User: The target is the cupin domain of a WbuC-type cupin fold metalloprotein from Lentisphaerota, and the starting design is a 73-residue minibinder.

Target sequence: MKIIDHEKLEELGALAVQAPRKRTHCNLHESLDAPIQRLCVTGEKETVFPPHRHRDKWELSVILKGRASVYIYHEDGSVKESFEMIPGGEALSAIEIPEGIWHNYVFRESGTTLLEVKKGPFTPIAPEDTAPFAGVKPA

Starting binder sequence: MTLKEQYQEPLKKKLAKLMVEAGLDQDKAEEAQEQLNKRIVAAGEPASPEEGKRILDKLSAESKEMVAELKKQ

A model of the two together, with the target as the first chain:
């Protein structure tokens, strides 16, 4: 049994602050080859999540703590849509992103945590599926 | 399918296998993917199938080293 409670979320926040990439993961799946990947990702406002796409995977994200923006992009790198994510508030609590959709997240509060559920196994994505046009955080 | 695409598919499969065998966590697996992708970009489009094969062999060996190094961290 794996539990994500308040104490665990605080622990992940402390780990993310100390990490060189300013993010940390907590895996709920047993291995990278699990048929369904389940993980928490915790990060900071300066954490960089480059836009990317999964050609054959949906991705469900649920915000557990903090505040995040999710951006959906056109193929040319322009923003198509954006959404705010806040636990239990007026913004989205969750979003499921279909296969092939360019997206990223921007964390708006320290210690923001997303629970991600995606089709497994972990599959490295190609360079052309990680946006070379991204790397600058939206204002 | 481009020559670059032809070598990228085997590389991705090899990296995935190495990471599972090494038992890397998700953060290390994403780091390995990012490091490999930088090298794929630096290698560019192969001028011939023979160059593509040489790139595949080189990056396969480097993937093994990357995964071993990340496992130690």

What is the site like?

Reply: The target's strands contribute Arg23, His25, Asn27, Gln37, Leu39 and Lys118. Its loops contribute Arg21, His29, Leu32, Asp33, Phe122 and the stretch from Pro124 to Glu128. The binder meets them with its first two helices. All structures and binding effects here come from computation rather than experiment.

User: In the binder, Glu5 in helix 1 lies near the target's like-charged Glu128, while Glu30 in helix 2 forms a salt bridge with the target's Arg23 and rests on Phe122. How do Glu5 to Gln and Glu30 to Ala change predicted binding?

Reply: They erode it severely, and the model finds no reliable pose. Losing the salt bridge may outweigh any relief from repulsion, though the two effects cannot be separated.

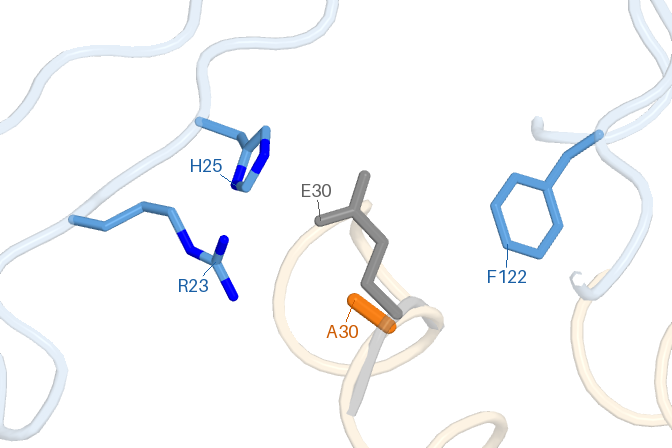
Glu30 to Ala beside Arg23, His25 and Phe122, with the old side chain gray, the new one orange and target residues blue. Throughout, dashed lines are the polar contacts of just the one model drawn; the text follows the consensus of the predictions, so the two can differ.

User: In helix 2, Gln33 lies against the target's Pro124 and Ile125, hydrogen bonding to the latter's backbone, and Val41 touches Pro127. Do Gln33 to Asn and Val41 to Ser gain or lose predicted affinity?

Reply: Neither, so the starting design remains the running best. Asn33 keeps the hydrogen bond and the Pro124 contact, while Ser41 only grazes Pro127. The shorter amide appears sufficient.

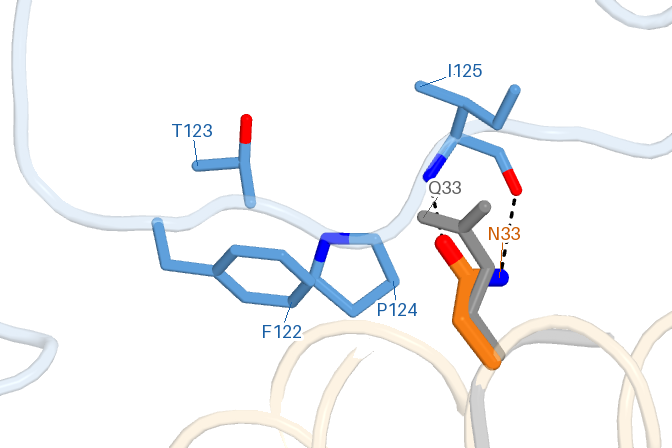
Gln33 to Asn with the target's Phe122, Pro124 and Ile125.

User: In helix 1, Lys12 rests on the target's Pro124, and Val20 on Leu32 and Asp33. Describe predicted affinity after Lys12 to Ile and Val20 to Lys.

Reply: It holds steady, and neither is kept. Ile12 extends its packing to Ala126, while Lys20 gives up Leu32 and forms a salt bridge with Asp33. Gains and losses may cancel.

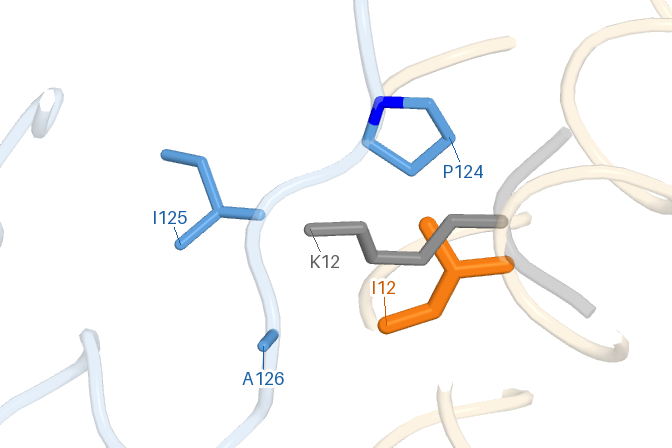
Lys12 to Ile with the target's Pro124, Ile125 and Ala126.

User: Take Glu30 to Asp alone, at the position touching the target's Arg23 and Phe122. Is modelled binding stronger or weaker?

Reply: Weaker, with no dependable pose. The charge is unchanged, so glutamate's extra reach probably matters, and perhaps its greater comfort in a helix.

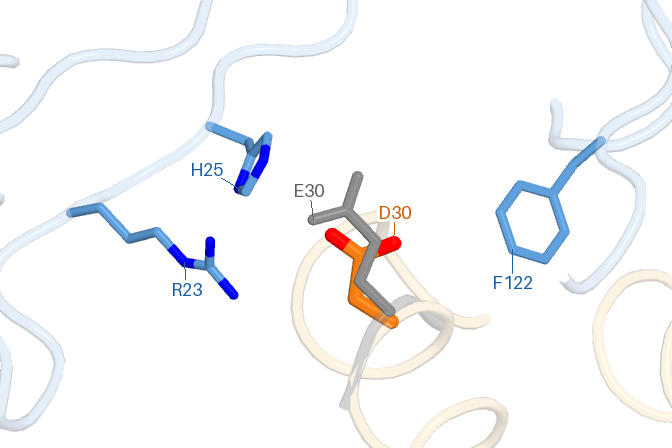
Glu30 to Asp with the target's Arg23, His25 and Phe122.

User: Gln8 in helix 1 hydrogen bonds to the target's Glu128, and Ala29 in helix 2 sits against Leu32 and Phe122. With Gln8 to His and Ala29 to Ile, is the design predicted to bind more tightly than the running best?

Reply: No, predicted binding is weaker and the placement uncertain. Isoleucine may crowd a space suited to a methyl group, or histidine may miss the hydrogen bond.

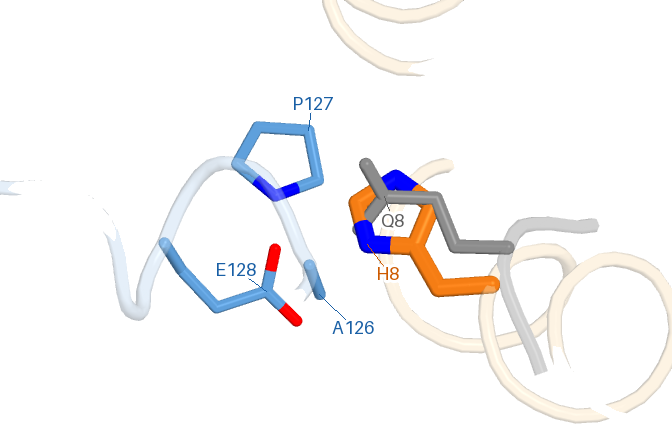
Gln8 to His with the target's Ala126, Pro127 and Glu128.

User: Asp25, in the loop between these helices, brushes the target's Asn27. Do Asp25 to Tyr and Ala29 to Val, next to Leu32 and Phe122, make the binder stickier in the model?

Reply: No, far less sticky in the prediction, with no convincing pose. Branching at position 29 is again a suspect, although the bulky tyrosine could also disturb the loop.

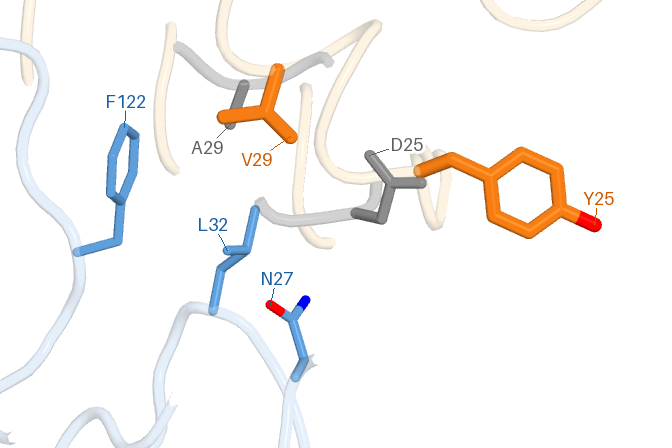
Ala29 to Val and Asp25 to Tyr with the target's Asn27, Leu32 and Phe122.

User: Leu24 in that loop grazes the target's Leu32. Asp27 in helix 2 forms salt bridges with Arg21 and Arg23 and touches His25. What do Leu24 to Phe and Asp27 to Gly do to predicted binding?

Reply: They leave it about as it is and are not kept. Phe24 stays peripheral, and Gly27 loses the salt bridges. Elsewhere, the binder's Lys4 pairs with the target's Glu128 and the Glu5 repulsion disappears, which may compensate.

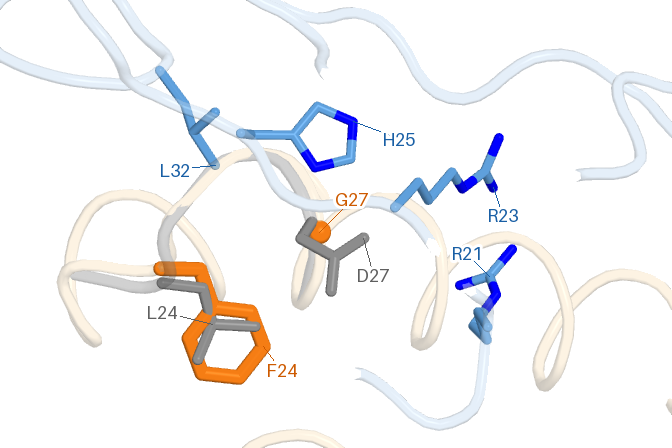
Asp27 to Gly and Leu24 to Phe with the target's Arg21, Arg23, His25 and Leu32.

User: Does a design with Gln8 to Ser and Val41 to Thr, at the contacts with the target's Glu128 and Pro127 respectively, gain or lose predicted affinity?

Reply: It loses a great deal, and its pose is unresolved. Since position 41 tolerates serine in an earlier design, suspicion leans toward the shortened side chain at position 8.

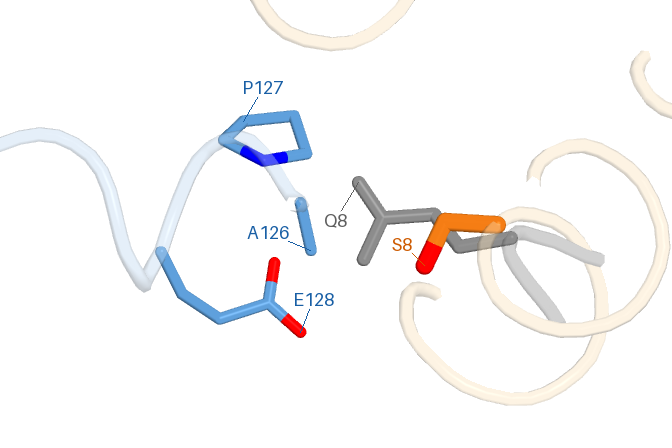
Gln8 to Ser with the target's Ala126, Pro127 and Glu128.

User: Asp27 pairs with the target's arginines, and Ile40 in helix 2 leans on Pro127. How does predicted affinity respond to Asp27 to Glu and Ile40 to Trp?

Reply: It falls sharply, leaving no trustworthy pose. Glycine is tolerated at position 27, so lost salt bridges alone seem an unlikely cause. Extra bulk at either position may be responsible.

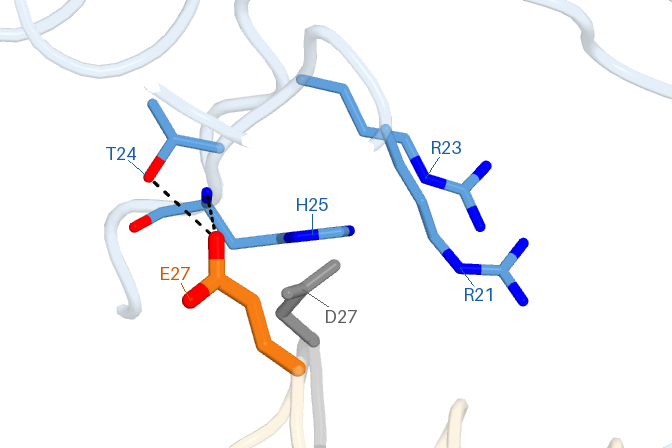
Asp27 to Glu with the target's Arg21, Arg23 and His25.

User: Glu30 contacts the target's Arg23 and Phe122, while its neighbor Glu31 only skims Arg21. With Glu30 to His and Glu31 to Ala, is computed binding stronger or weaker?

Reply: Weaker, and the model cannot place the binder with confidence. Removing acids opposite arginines plausibly costs attraction, consistent with the other losses at position 30.

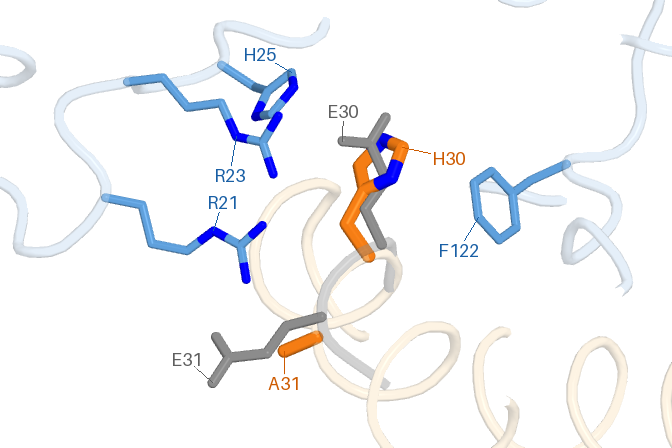
Glu30 to His and Glu31 to Ala with the target's Arg21, Arg23, His25 and Phe122.

User: In helix 2, Gln26 nestles against the target's His25, Leu39 and Phe122 and hydrogen bonds to Gln37. Glu34 forms salt bridges with Arg21 and Arg23. Do Gln26 to Leu and Glu34 to Gly tighten predicted binding?

Reply: No, it is essentially unchanged, and the running best stands. Leu26 preserves the packing without the hydrogen bond. Gly34 has no lasting contact, but the binder's Glu30 picks up Arg21, so the acids may partly cover for one another.

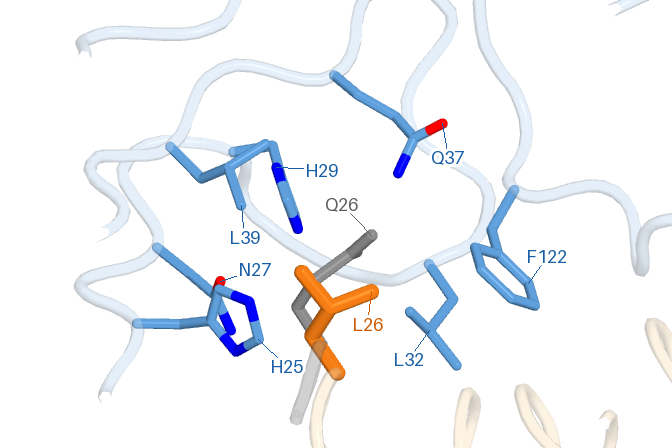
Gln26 to Leu with the target's His25, Gln37, Leu39 and Phe122.

User: What about Gln26 to Ala, beside the target's Leu39 and Phe122, with Gln33 to Leu, where the amide bonds to Ile125's backbone? Is the binder predicted to be stickier?

Reply: No, it is predicted to be much less sticky and has no settled pose. Alanine probably leaves a gap, and leucine's side chain cannot hydrogen bond. Either could account for the drop.

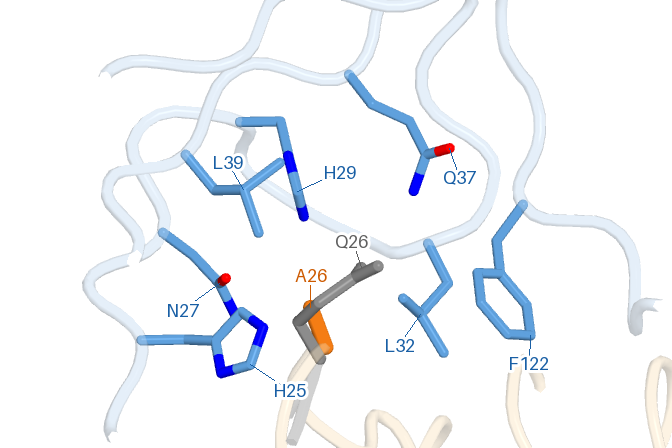
Gln26 to Ala with the target's His25, Gln37, Leu39 and Phe122.

User: Leu24 lightly touches the target's Leu32, and Glu34 reaches both arginines. How do Leu24 to Phe and Glu34 to Asp affect modelled binding?

Reply: They leave it much the same and are dropped. Phe24 still only brushes Leu32, and Asp34 makes no stable contact. The binder's Glu30 again picks up Arg21, suggesting that Glu34 is dispensable.

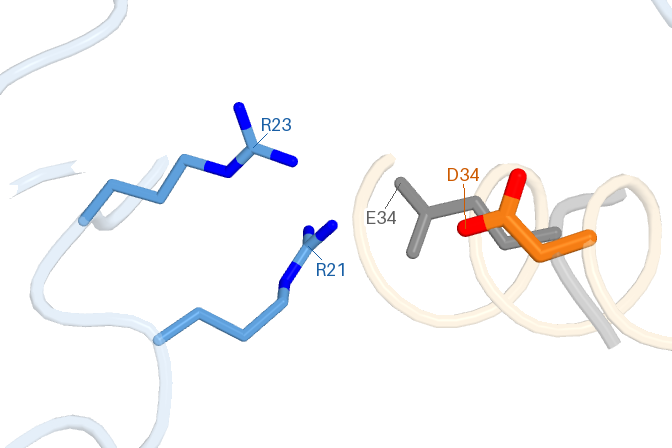
Glu34 to Asp with the target's Arg21 and Arg23.

User: Glu5 sits near the target's Glu128, and Ala29 against Leu32 and Phe122. Is predicted affinity gained or lost with Glu5 to Thr and Ala29 to Asn?

Reply: Much is lost, and no clear pose emerges. A larger, polar group probably fits poorly against those hydrophobic residues, though Thr5 may contribute.

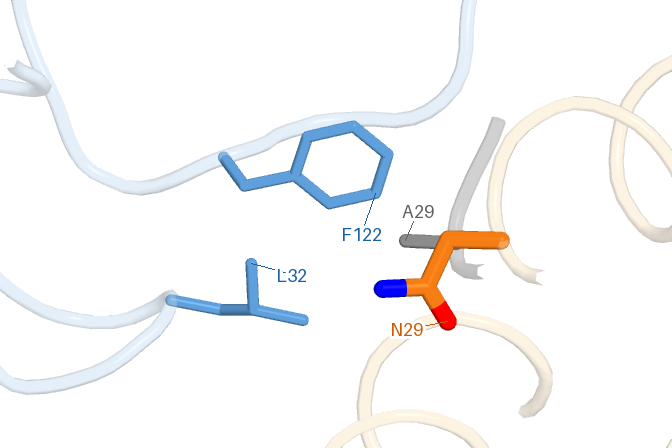
Ala29 to Asn with the target's Leu32 and Phe122.

User: Describe predicted affinity when Ala29 to Pro, at that same hydrophobic contact, accompanies Glu34 to Gln, opposite the target's arginines.

Reply: It falls steeply, with the pose in doubt. Position 34 tolerates glycine and aspartate, so proline is the likelier cause, perhaps by distorting helix 2.

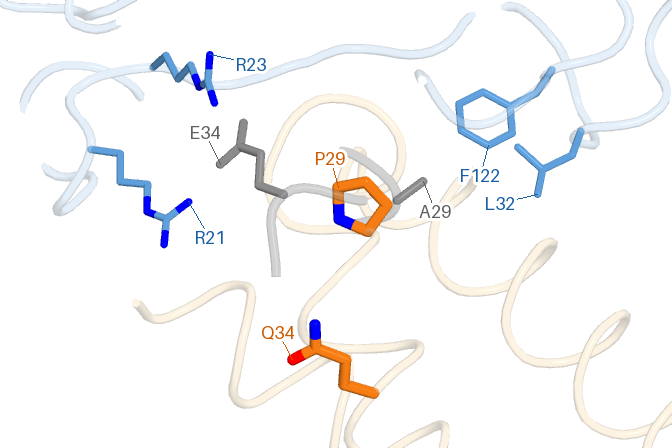
Ala29 to Pro and Glu34 to Gln with the target's Arg21, Arg23, Leu32 and Phe122.

User: Gln26 touches the target's His25, Gln37, Leu39 and Phe122. With Gln26 to Tyr alone, is predicted binding stronger or weaker?

Reply: Far stronger, and this design becomes the running best. Tyr26 packs against all those residues, adds His29 and Lys118, and hydrogen bonds to Lys118. The ring seems to fill a pocket that glutamine and leucine only partly occupy. The binder's Lys4 also pairs with the target's Glu128.

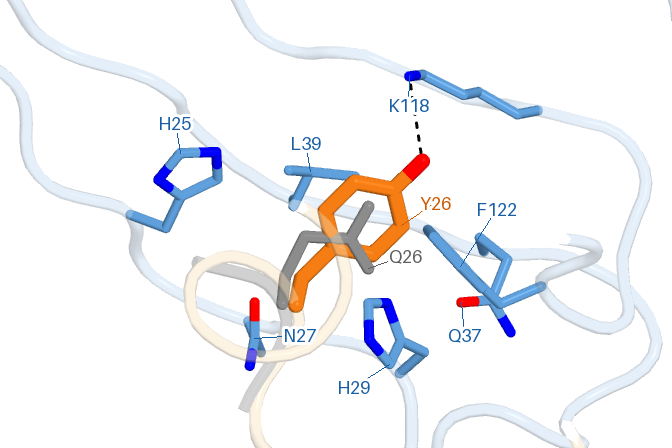
Gln26 to Tyr with the target's His25, His29, Gln37, Leu39, Lys118 and Phe122.

User: Met19 in helix 1 lies on the target's Phe122, and Gln33 holds Pro124 and Ile125. Do Met19 to Ala and Gln33 to Asn give tighter predicted binding than the running best?

Reply: Yes, and both join Tyr26 in the running best. Ala19 just grazes Leu32, and Asn33 retains Pro124 and the Ile125 backbone bond. Tyr26 loses its hydrogen bond to Lys118 but gains Leu32 and a backbone bond to Asn27, while the binder's Glu30 pairs with Lys118. Smaller side chains may let the helices settle differently, though neither replacement is isolated.

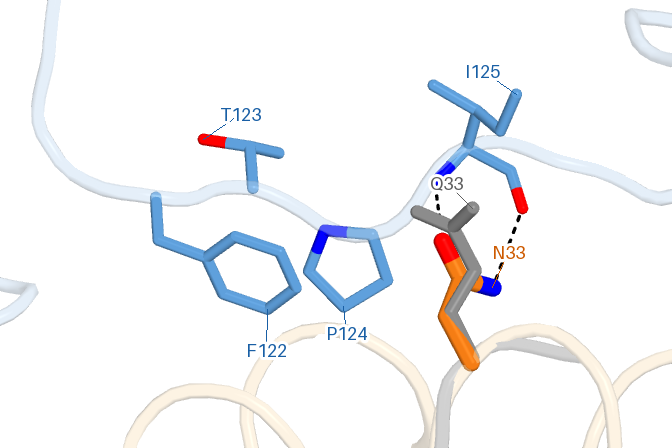
Gln33 to Asn with the target's Phe122, Pro124 and Ile125.

User: Tyr26 occupies that pocket, and Asp27 contacts the target's Arg21, Arg23 and His25. Do Tyr26 to Phe and Asp27 to Ser make the modelled binder stickier?

Reply: No, it is predicted to be less sticky, so both are dropped. Phe26 keeps most of the packing but loses Gln37 and the Asn27 bond. Ser27 touches only His25, and the binder's Glu30 parts from Lys118. Glycine's earlier tolerance at position 27 hints that the missing hydroxyl matters, but the lost charge may count too.

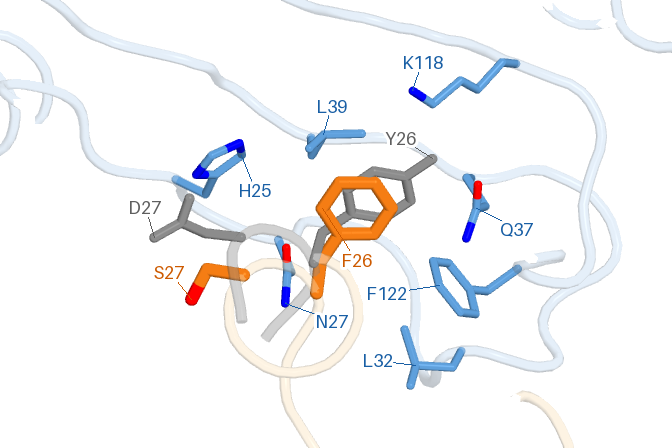
Tyr26 to Phe and Asp27 to Ser with the target's His25, Asn27, Gln37, Lys118 and Phe122.

User: In helix 1, Lys12 rests on the target's Pro124, and Ala16 skims Phe122 and Pro124. How do Lys12 to Leu and Ala16 to Gly change predicted binding?

Reply: They boost it, and both are carried forward. Leu12 covers Pro124 and Ala126, while Gly16 only brushes Pro124. The binder's Gln8 now touches Pro127 and bonds to Glu128, and Tyr26 regains its Lys118 bond while releasing Asn27. Leucine plausibly suits this nonpolar loop, but isoleucine makes the same contacts in a design with no gain, so contacts alone do not explain the result.

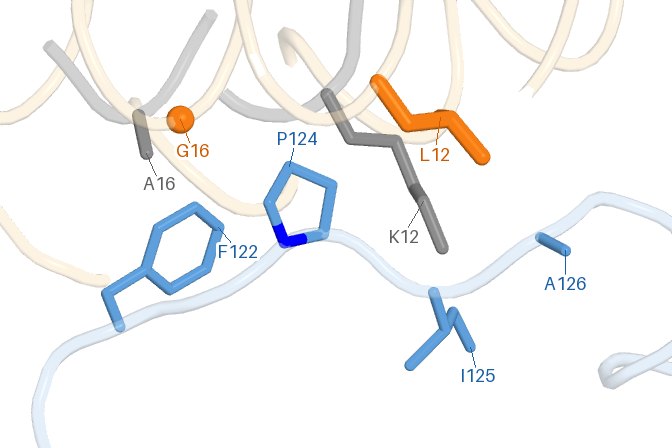
Lys12 to Leu and Ala16 to Gly with the target's Phe122, Pro124 and Ala126.

User: Which design is best overall?

Reply: The one combining Leu12, Gly16, Ala19, Tyr26 and Asn33. It is predicted to bind far better than the start, with a confidently modelled interface.

Final binder sequence: MTLKEQYQEPLLKKLGKLAVEAGLDYDKAEEANEQLNKRIVAAGEPASPEEGKRILDKLSAESKEMVAELKKQ

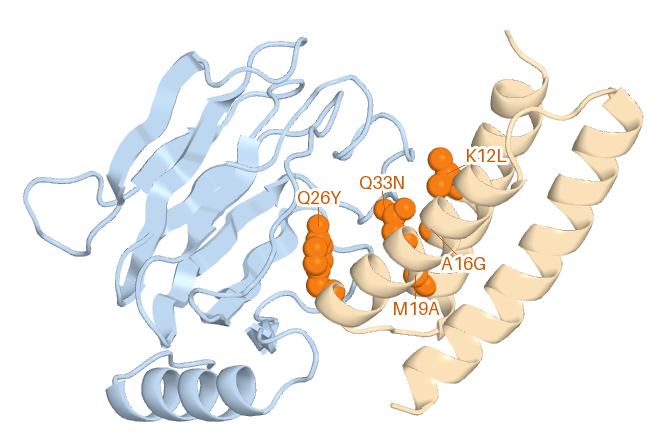
The whole final complex, with the target pale blue, the binder pale orange and the changed side chains as orange spheres.

User: What does this target want from a binder?

Reply: Most clearly, the predictions favor tyrosine at binder position 26, among the target's His29, Leu32, Gln37, Leu39, Lys118 and Phe122. Nearby they favor alanine at 29, against Phe122, and glutamate at 30, facing Arg23 or Lys118. The acids at 27 and 34 complement the target's arginines but appear more expendable.

Along the target's Pro124 to Glu128 loop, they favor amides at binder positions 8 and 33 for hydrogen bonding, and leucine at 12 together with small residues at 16 and 19. The binder's Leu15, Asn37, Ile40 and Val41 complete that contact.

The predictions argue against shortening or neutralizing Glu30, enlarging Ala29, replacing Gln8, shrinking position 26 or losing the amide at 33. Apart from shortening Glu30, these cautions rest on paired replacements and are less certain.